Researcher: The target is a DUF5619 domain-containing protein from Desulfobulbaceae, possibly just one domain of it.

Target sequence: MQEIHITVDGIALDFETAKNIALAVAEKEGDEPMLISWNDRARDKHSPSCVKCELHGAPGWEVYGRNHGGRVRISVNKDDYVFIYS

Starting minibinder, 93 residues: QPKAIKPNLYVEFEEDPETGKTTVILKIIFILEDGNGELKRVIFTLERPGKISPEKQEKLKQKAKEIQSGASNEEEIIKIFIQFIKLIASILQ

Structure prediction before any mutation:
Amino acid sequence: MQEIHITVDGIALDFETAKNIALAVAEKEGDEPMLISWNDRARDKHSPSCVKCELHGAPGWEVYGRNHGGRVRISVNKDDYVFIYS
Amino acid sequence: QPKAIKPNLYVEFEEDPETGKTTVILKIIFILEDGNGELKRVIFTLERPGKISPEKQEKLKQKAKEIQSGASNEEEIIKIFIQFIKLIASILQ
């Protein structure tokens, strides 16, 4: 799974803004990217919501993304937001 | 009236001397004047693995010079960054 890191300094981001930035990057990396999983560290939320917070020493949303066709992992502000696309 | 300050765009390419892996680093720096007249720096950095041919590097640098910034607030700066990502998509492939 390819890892891409985005840092935004000087602006406070919210989830929707981080998601829009990540989507723009994901559209460049492949055709018709599908958002598989994500994490919002500040709000302590992730998708899919039913996935455990941790599986085998890794975040559950990350394991889910890797196991369900994730091709690119986009980190925003040192994992404040993470988006996994197919 | 808000001031529009043109961004400074830097394109860097790094190679890890131990592994030989290459990383493309795109950095855009905006200077924004807030409502109190104070200047602040907004920095976007995108890092990804890969190599870019010298031809694509030059195209990317040329596209960076074409950024037109009329941004006077944070929302506009984010929109310009998103537009830049979309404009360079074919160059980075």

Where is the site?

Modeller: Binder strand 3 pairs with a target strand through backbone hydrogen bonds to H5, T7 and D9. Binder helix 2 covers a largely hydrophobic patch, from target loop residue I11 along a helix bearing T17, I21, A24 and V25. All structures and outcomes here are computed, not measured.

Researcher: What happens with S69->A in a binder loop and E74->D in helix 2?

Modeller: Predicted affinity is about the same, so the starting design stays. Neither residue at 69 has a steady target contact, and the shorter aspartate still reaches target I11.

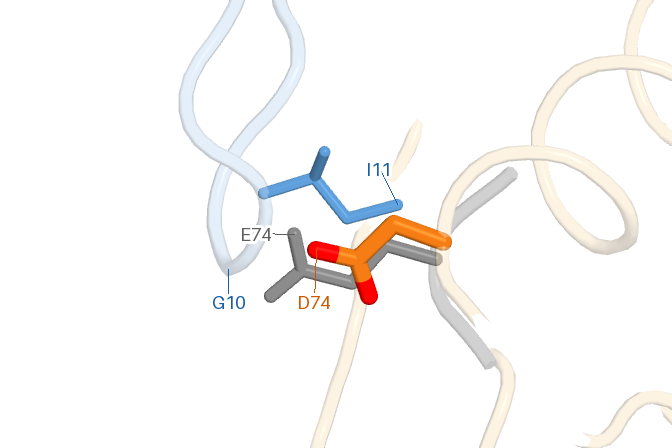
E74->D beside target G10 and I11, with the old side chain gray, the new one orange and target residues blue. These views use one predicted model apiece and draw its polar contacts as dashes; a bond that most other predictions lack is treated as absent in the text.

Researcher: And R48->K in strand 3 with I85->L in helix 2?

Modeller: The pair is predicted to stabilize the complex, giving the best design so far. Lysine keeps target I4 and adds Q2, but loses arginine's salt bridge to E29. Leucine covers target A24 and V25 as isoleucine does. Its different branching may fit better, though this candidate cannot separate the changes.

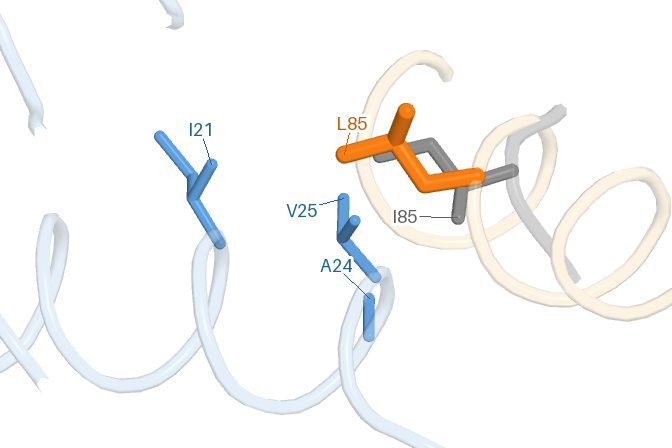
I85->L beside target I21, A24 and V25.

Researcher: What about V42->I and L46->F, both in strand 3?

Modeller: They are computed to be neutral and are not kept. Isoleucine adds target G10 to its I11 contact, and phenylalanine reaches beyond target I4 and I6 to V25. Touching more surface brings no evident benefit here.

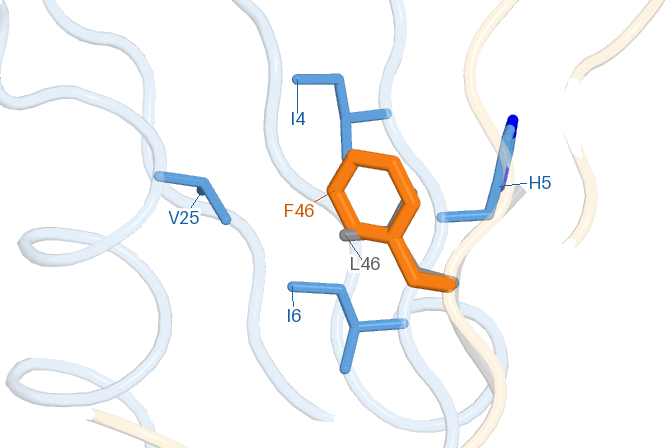
L46->F near target I4, H5, I6 and V25.

Researcher: How do F44->I in strand 3 and I78->S in helix 2 fare?

Modeller: Predicted affinity falls sharply. Position 44 still meets target V8, but the small, polar serine gives up target I11 and T17, and neighboring helix residues lose contacts too. Lost hydrophobic cover at 78 is a plausible cause.

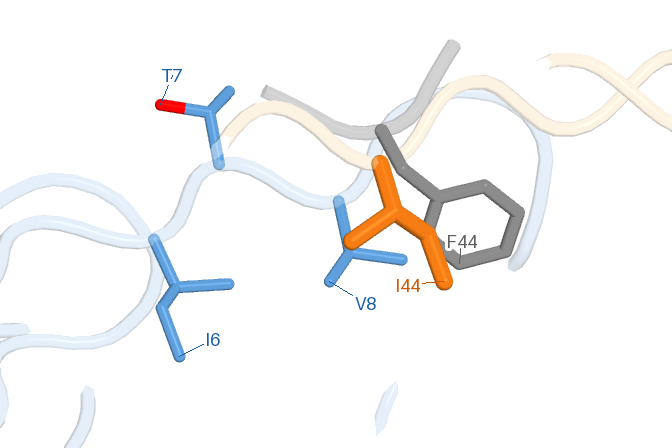
F44->I beside target I6, T7 and V8.

Researcher: Suppose the strand takes F44->L and L46->H?

Modeller: Predicted affinity holds level, and neither is kept. Leucine retains target V8, suggesting that 44 needs no aromatic ring. Histidine keeps target I4 and I6 and adds a hydrogen bond to K28, while binder L85 loses target V25.

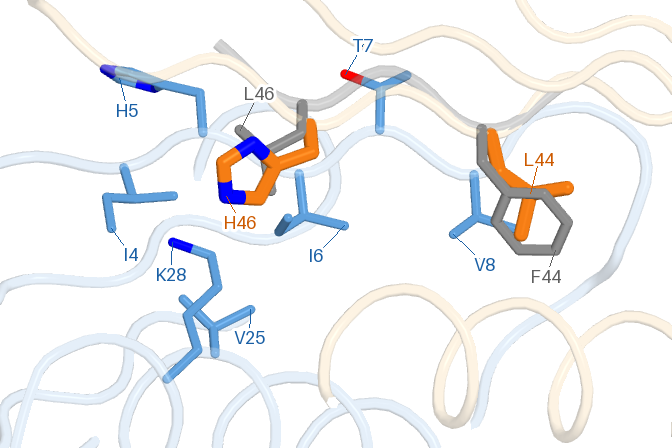
L46->H and F44->L near target I4, I6, V8 and K28.

Researcher: What do I43->T and K48->R do on that strand?

Modeller: They make little computed difference, so the best design so far stands. Threonine preserves the backbone hydrogen bond to target D9, while arginine only grazes target Q2 and I4, where lysine rests. That arginine can return hints that L85 matters more to the earlier gain.

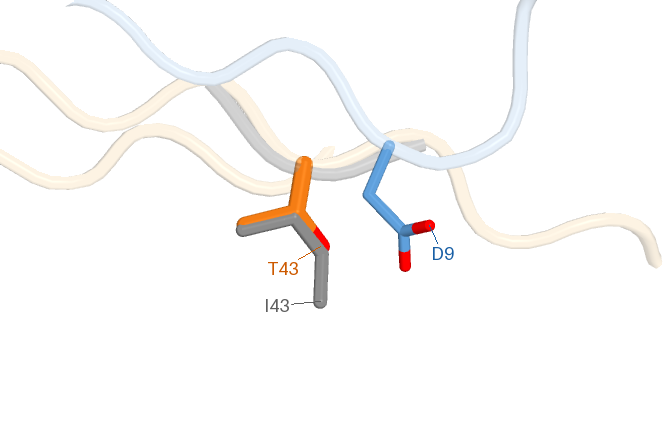
I43->T opposite target D9.

Researcher: And F81->Q with L85->F in helix 2?

Modeller: This candidate is predicted to destabilize the complex greatly. Glutamine abandons the ring's contacts with target I6 and I21, and the bulkier residue at 85 keeps target V25 but loses A24. Binder F81 spans the target's strand and helix, a greasy junction that probably suits an amide poorly, though either change could contribute.

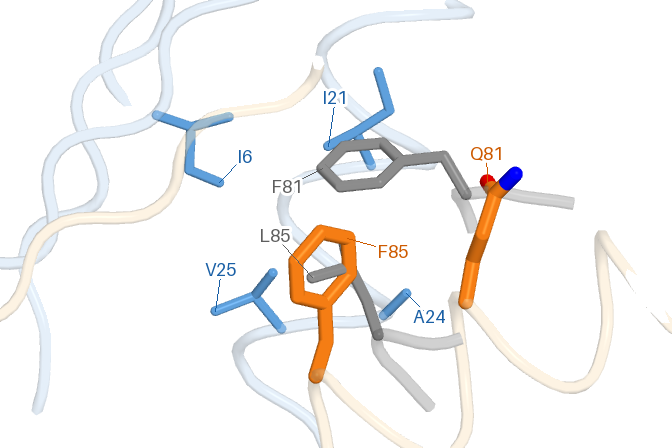
L85->F and F81->Q near target I6, I21, A24 and V25.

Researcher: What about K86->T in helix 2 and Q93->Y at the binder's tail?

Modeller: The computed effect is neutral, and both are set aside. Tyrosine turns glancing contacts into packing against target Q2, I4 and V72, plus a hydrogen bond to the V25 backbone. Threonine largely withdraws from target A24 and E27, so gains and losses may cancel.

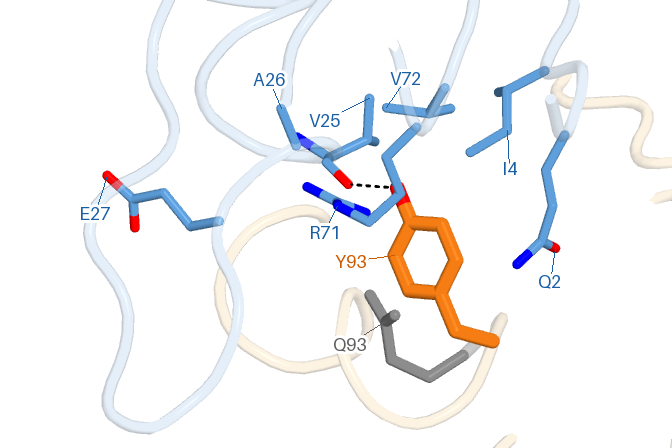
Q93->Y near target Q2, I4, V25 and V72.

Researcher: How about I43->A in the strand and E74->L in the helix?

Modeller: Together they are computed to be highly unfavorable. Their own contacts do not explain it, since the backbone bond to target D9 and the contact with target I11 both persist. Binder I78, F81 and I82 lose some contacts, which may indicate a shifted helix.

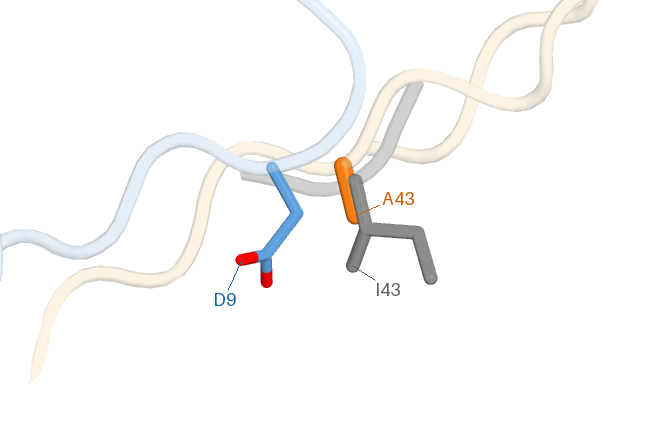
I43->A opposite target D9.

Researcher: What if K48->R comes with I80->T in helix 2?

Modeller: Predicted affinity hardly moves, and neither is adopted. Arginine again only brushes target Q2, E3 and I4, and position 80 has no lasting target contact before or after.

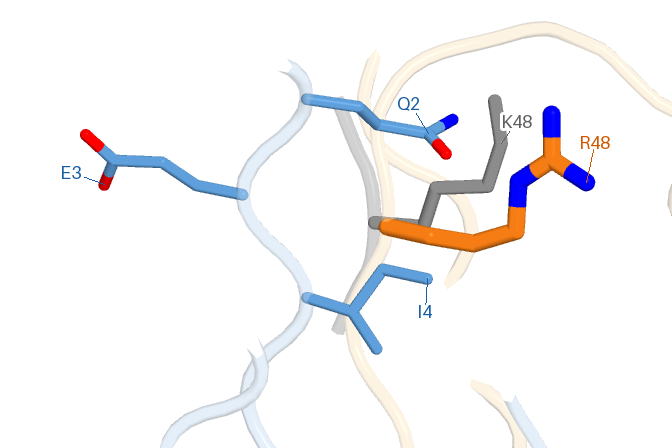
K48->R near target Q2, E3 and I4.

Researcher: And E74->A with I78->A in the helix?

Modeller: A large fall in affinity is predicted. Both positions lose target I11, and A78 scarcely reaches target T17. As with serine at 78, the side chains seem too short to cover this patch.

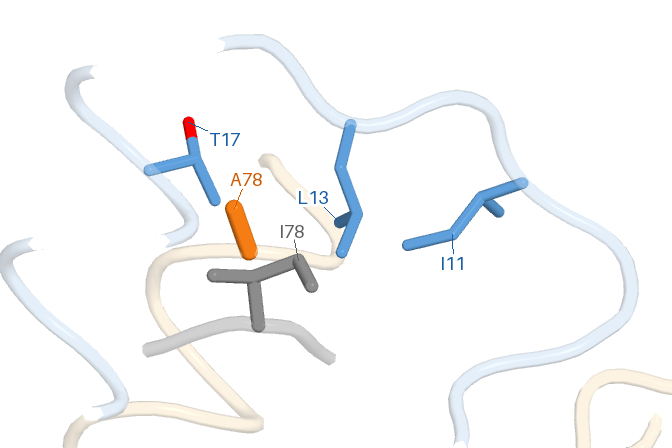
I78->A near target I11, L13 and T17.

Researcher: What comes of T45->L in the strand and I78->M in the helix?

Modeller: Predicted affinity rises, and this becomes the best design so far. Leucine maintains the backbone bond to target T7. Methionine keeps target I11 and T17 and also reaches I21. Its long, flexible, nonpolar chain may fill the patch better, but the gain belongs to the pair.

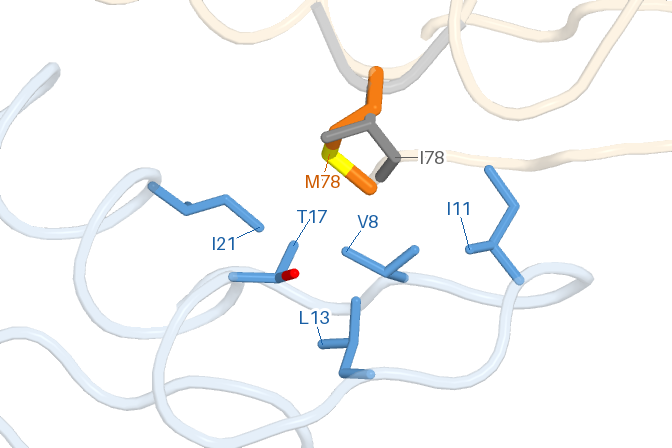
I78->M among target V8, I11, L13, T17 and I21.

Researcher: From there, what about V42->R and L45->I in the strand?

Modeller: They are predicted to destabilize the complex severely. Isoleucine keeps the backbone bond to target T7. Arginine retains valine's contacts with target G10 and I11 and hydrogen-bonds to the G10 backbone, but binder K40 loses its own bond there. Arginine may be displacing a like-charged neighbor.

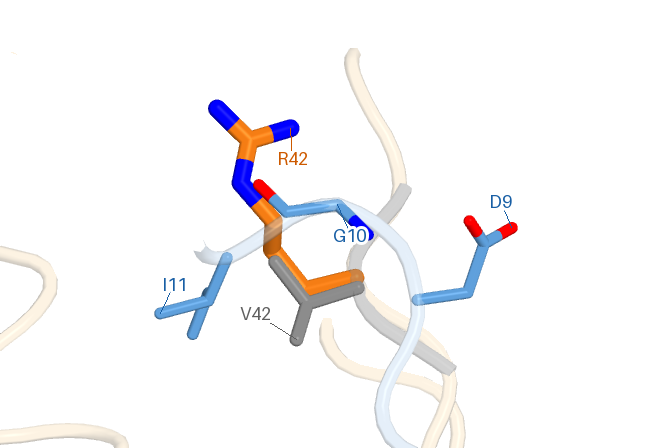
V42->R beside target D9, G10 and I11.

Researcher: How do E74->D and I82->M fare in the helix?

Modeller: Predicted affinity falls steeply. Aspartate loses target I11 this time, and methionine trades target N20 and I21 for A24. Binder K40 and V42 also let go of target G10. Since aspartate is tolerated earlier, I82->M is the likelier cause, although the surrounding design differs.

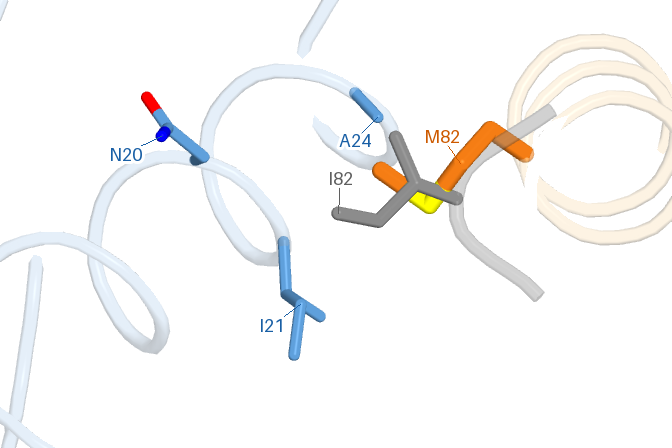
I82->M near target N20, I21 and A24.

Researcher: And I43->T with S90->D in helix 2?

Modeller: Computed stability is essentially unchanged, so neither is carried forward. The backbone bond to target D9 survives. Serine at 90 has no steady partner, and aspartate merely skims target E27, K28 and E29.

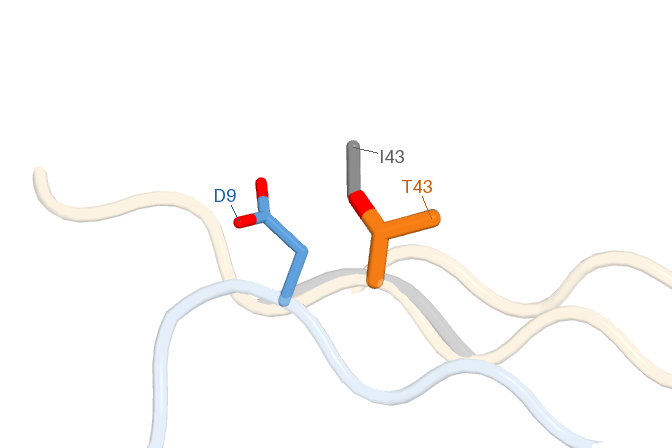
I43->T beside target D9.

Researcher: What about P17->K in a binder loop with L45->I?

Modeller: That is computed to be unfavorable. Position 17 has no steady target contact either way, and 45 still bonds to target T7, so the direct contacts offer no explanation. Elsewhere, binder K86 and Q93 lose interactions with target E27.

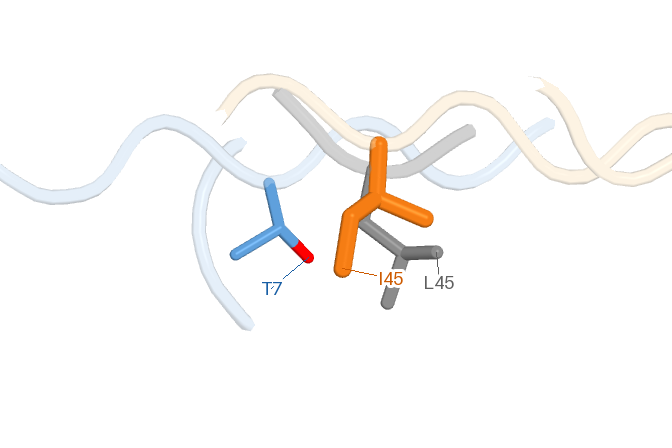
L45->I opposite target T7.

Researcher: And V42->R combined with I43->T?

Modeller: The combination is computed to be strongly unfavorable. Threonine keeps the bond to target D9, while arginine again bonds to target G10 as binder K40 loses it. Because I43->T appears in neutral candidates, suspicion falls on arginine.

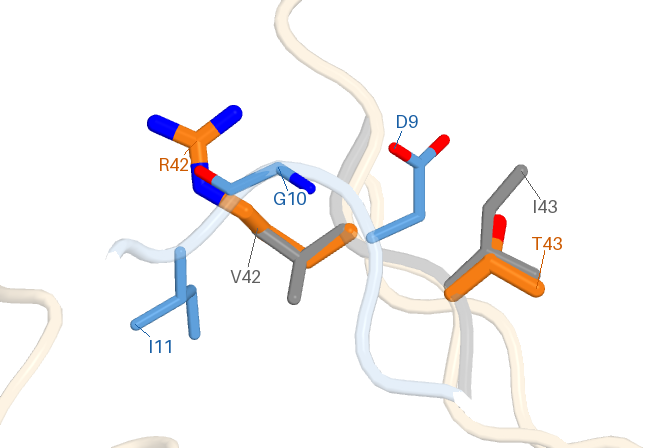
V42->R and I43->T beside target D9, G10 and I11.

Researcher: Which design is best overall?

Modeller: The one carrying T45->L, R48->K, I78->M and I85->L. Its predicted affinity is far above that of the starting design, and its interface is modelled with confidence.

Final sequence: QPKAIKPNLYVEFEEDPETGKTTVILKIIFILEDGNGELKRVIFLLEKPGKISPEKQEKLKQKAKEIQSGASNEEEIMKIFIQFLKLIASILQ

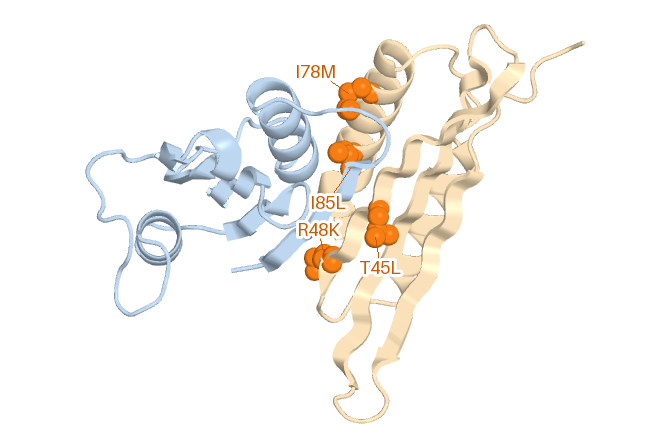
The final complex, with the target pale blue, the binder pale orange and side chains that differ from the start as orange spheres.

Researcher: So what does this target want from a binder?

Modeller: The predictions favor a paired strand beside a hydrophobic helix face. Binder positions 43, 45 and 47 supply backbone bonds to target D9, T7 and H5, with isoleucine or threonine acceptable at 43 and leucine at 45 in the best design. Position 42 suits valine or isoleucine, leaving binder K40 on target G10. Position 44 accepts phenylalanine or leucine, while 46 and 48 tolerate some variety.

On the helix, they favor substantial nonpolar side chains: M78, F81, I82 and L85, covering target I6, I11, I21, A24 and V25. With the caution that every change comes paired, they argue against small residues at 78, arginine at 42, methionine at 82, isoleucine at 45, F81->Q with L85->F, and I43->A with E74->L.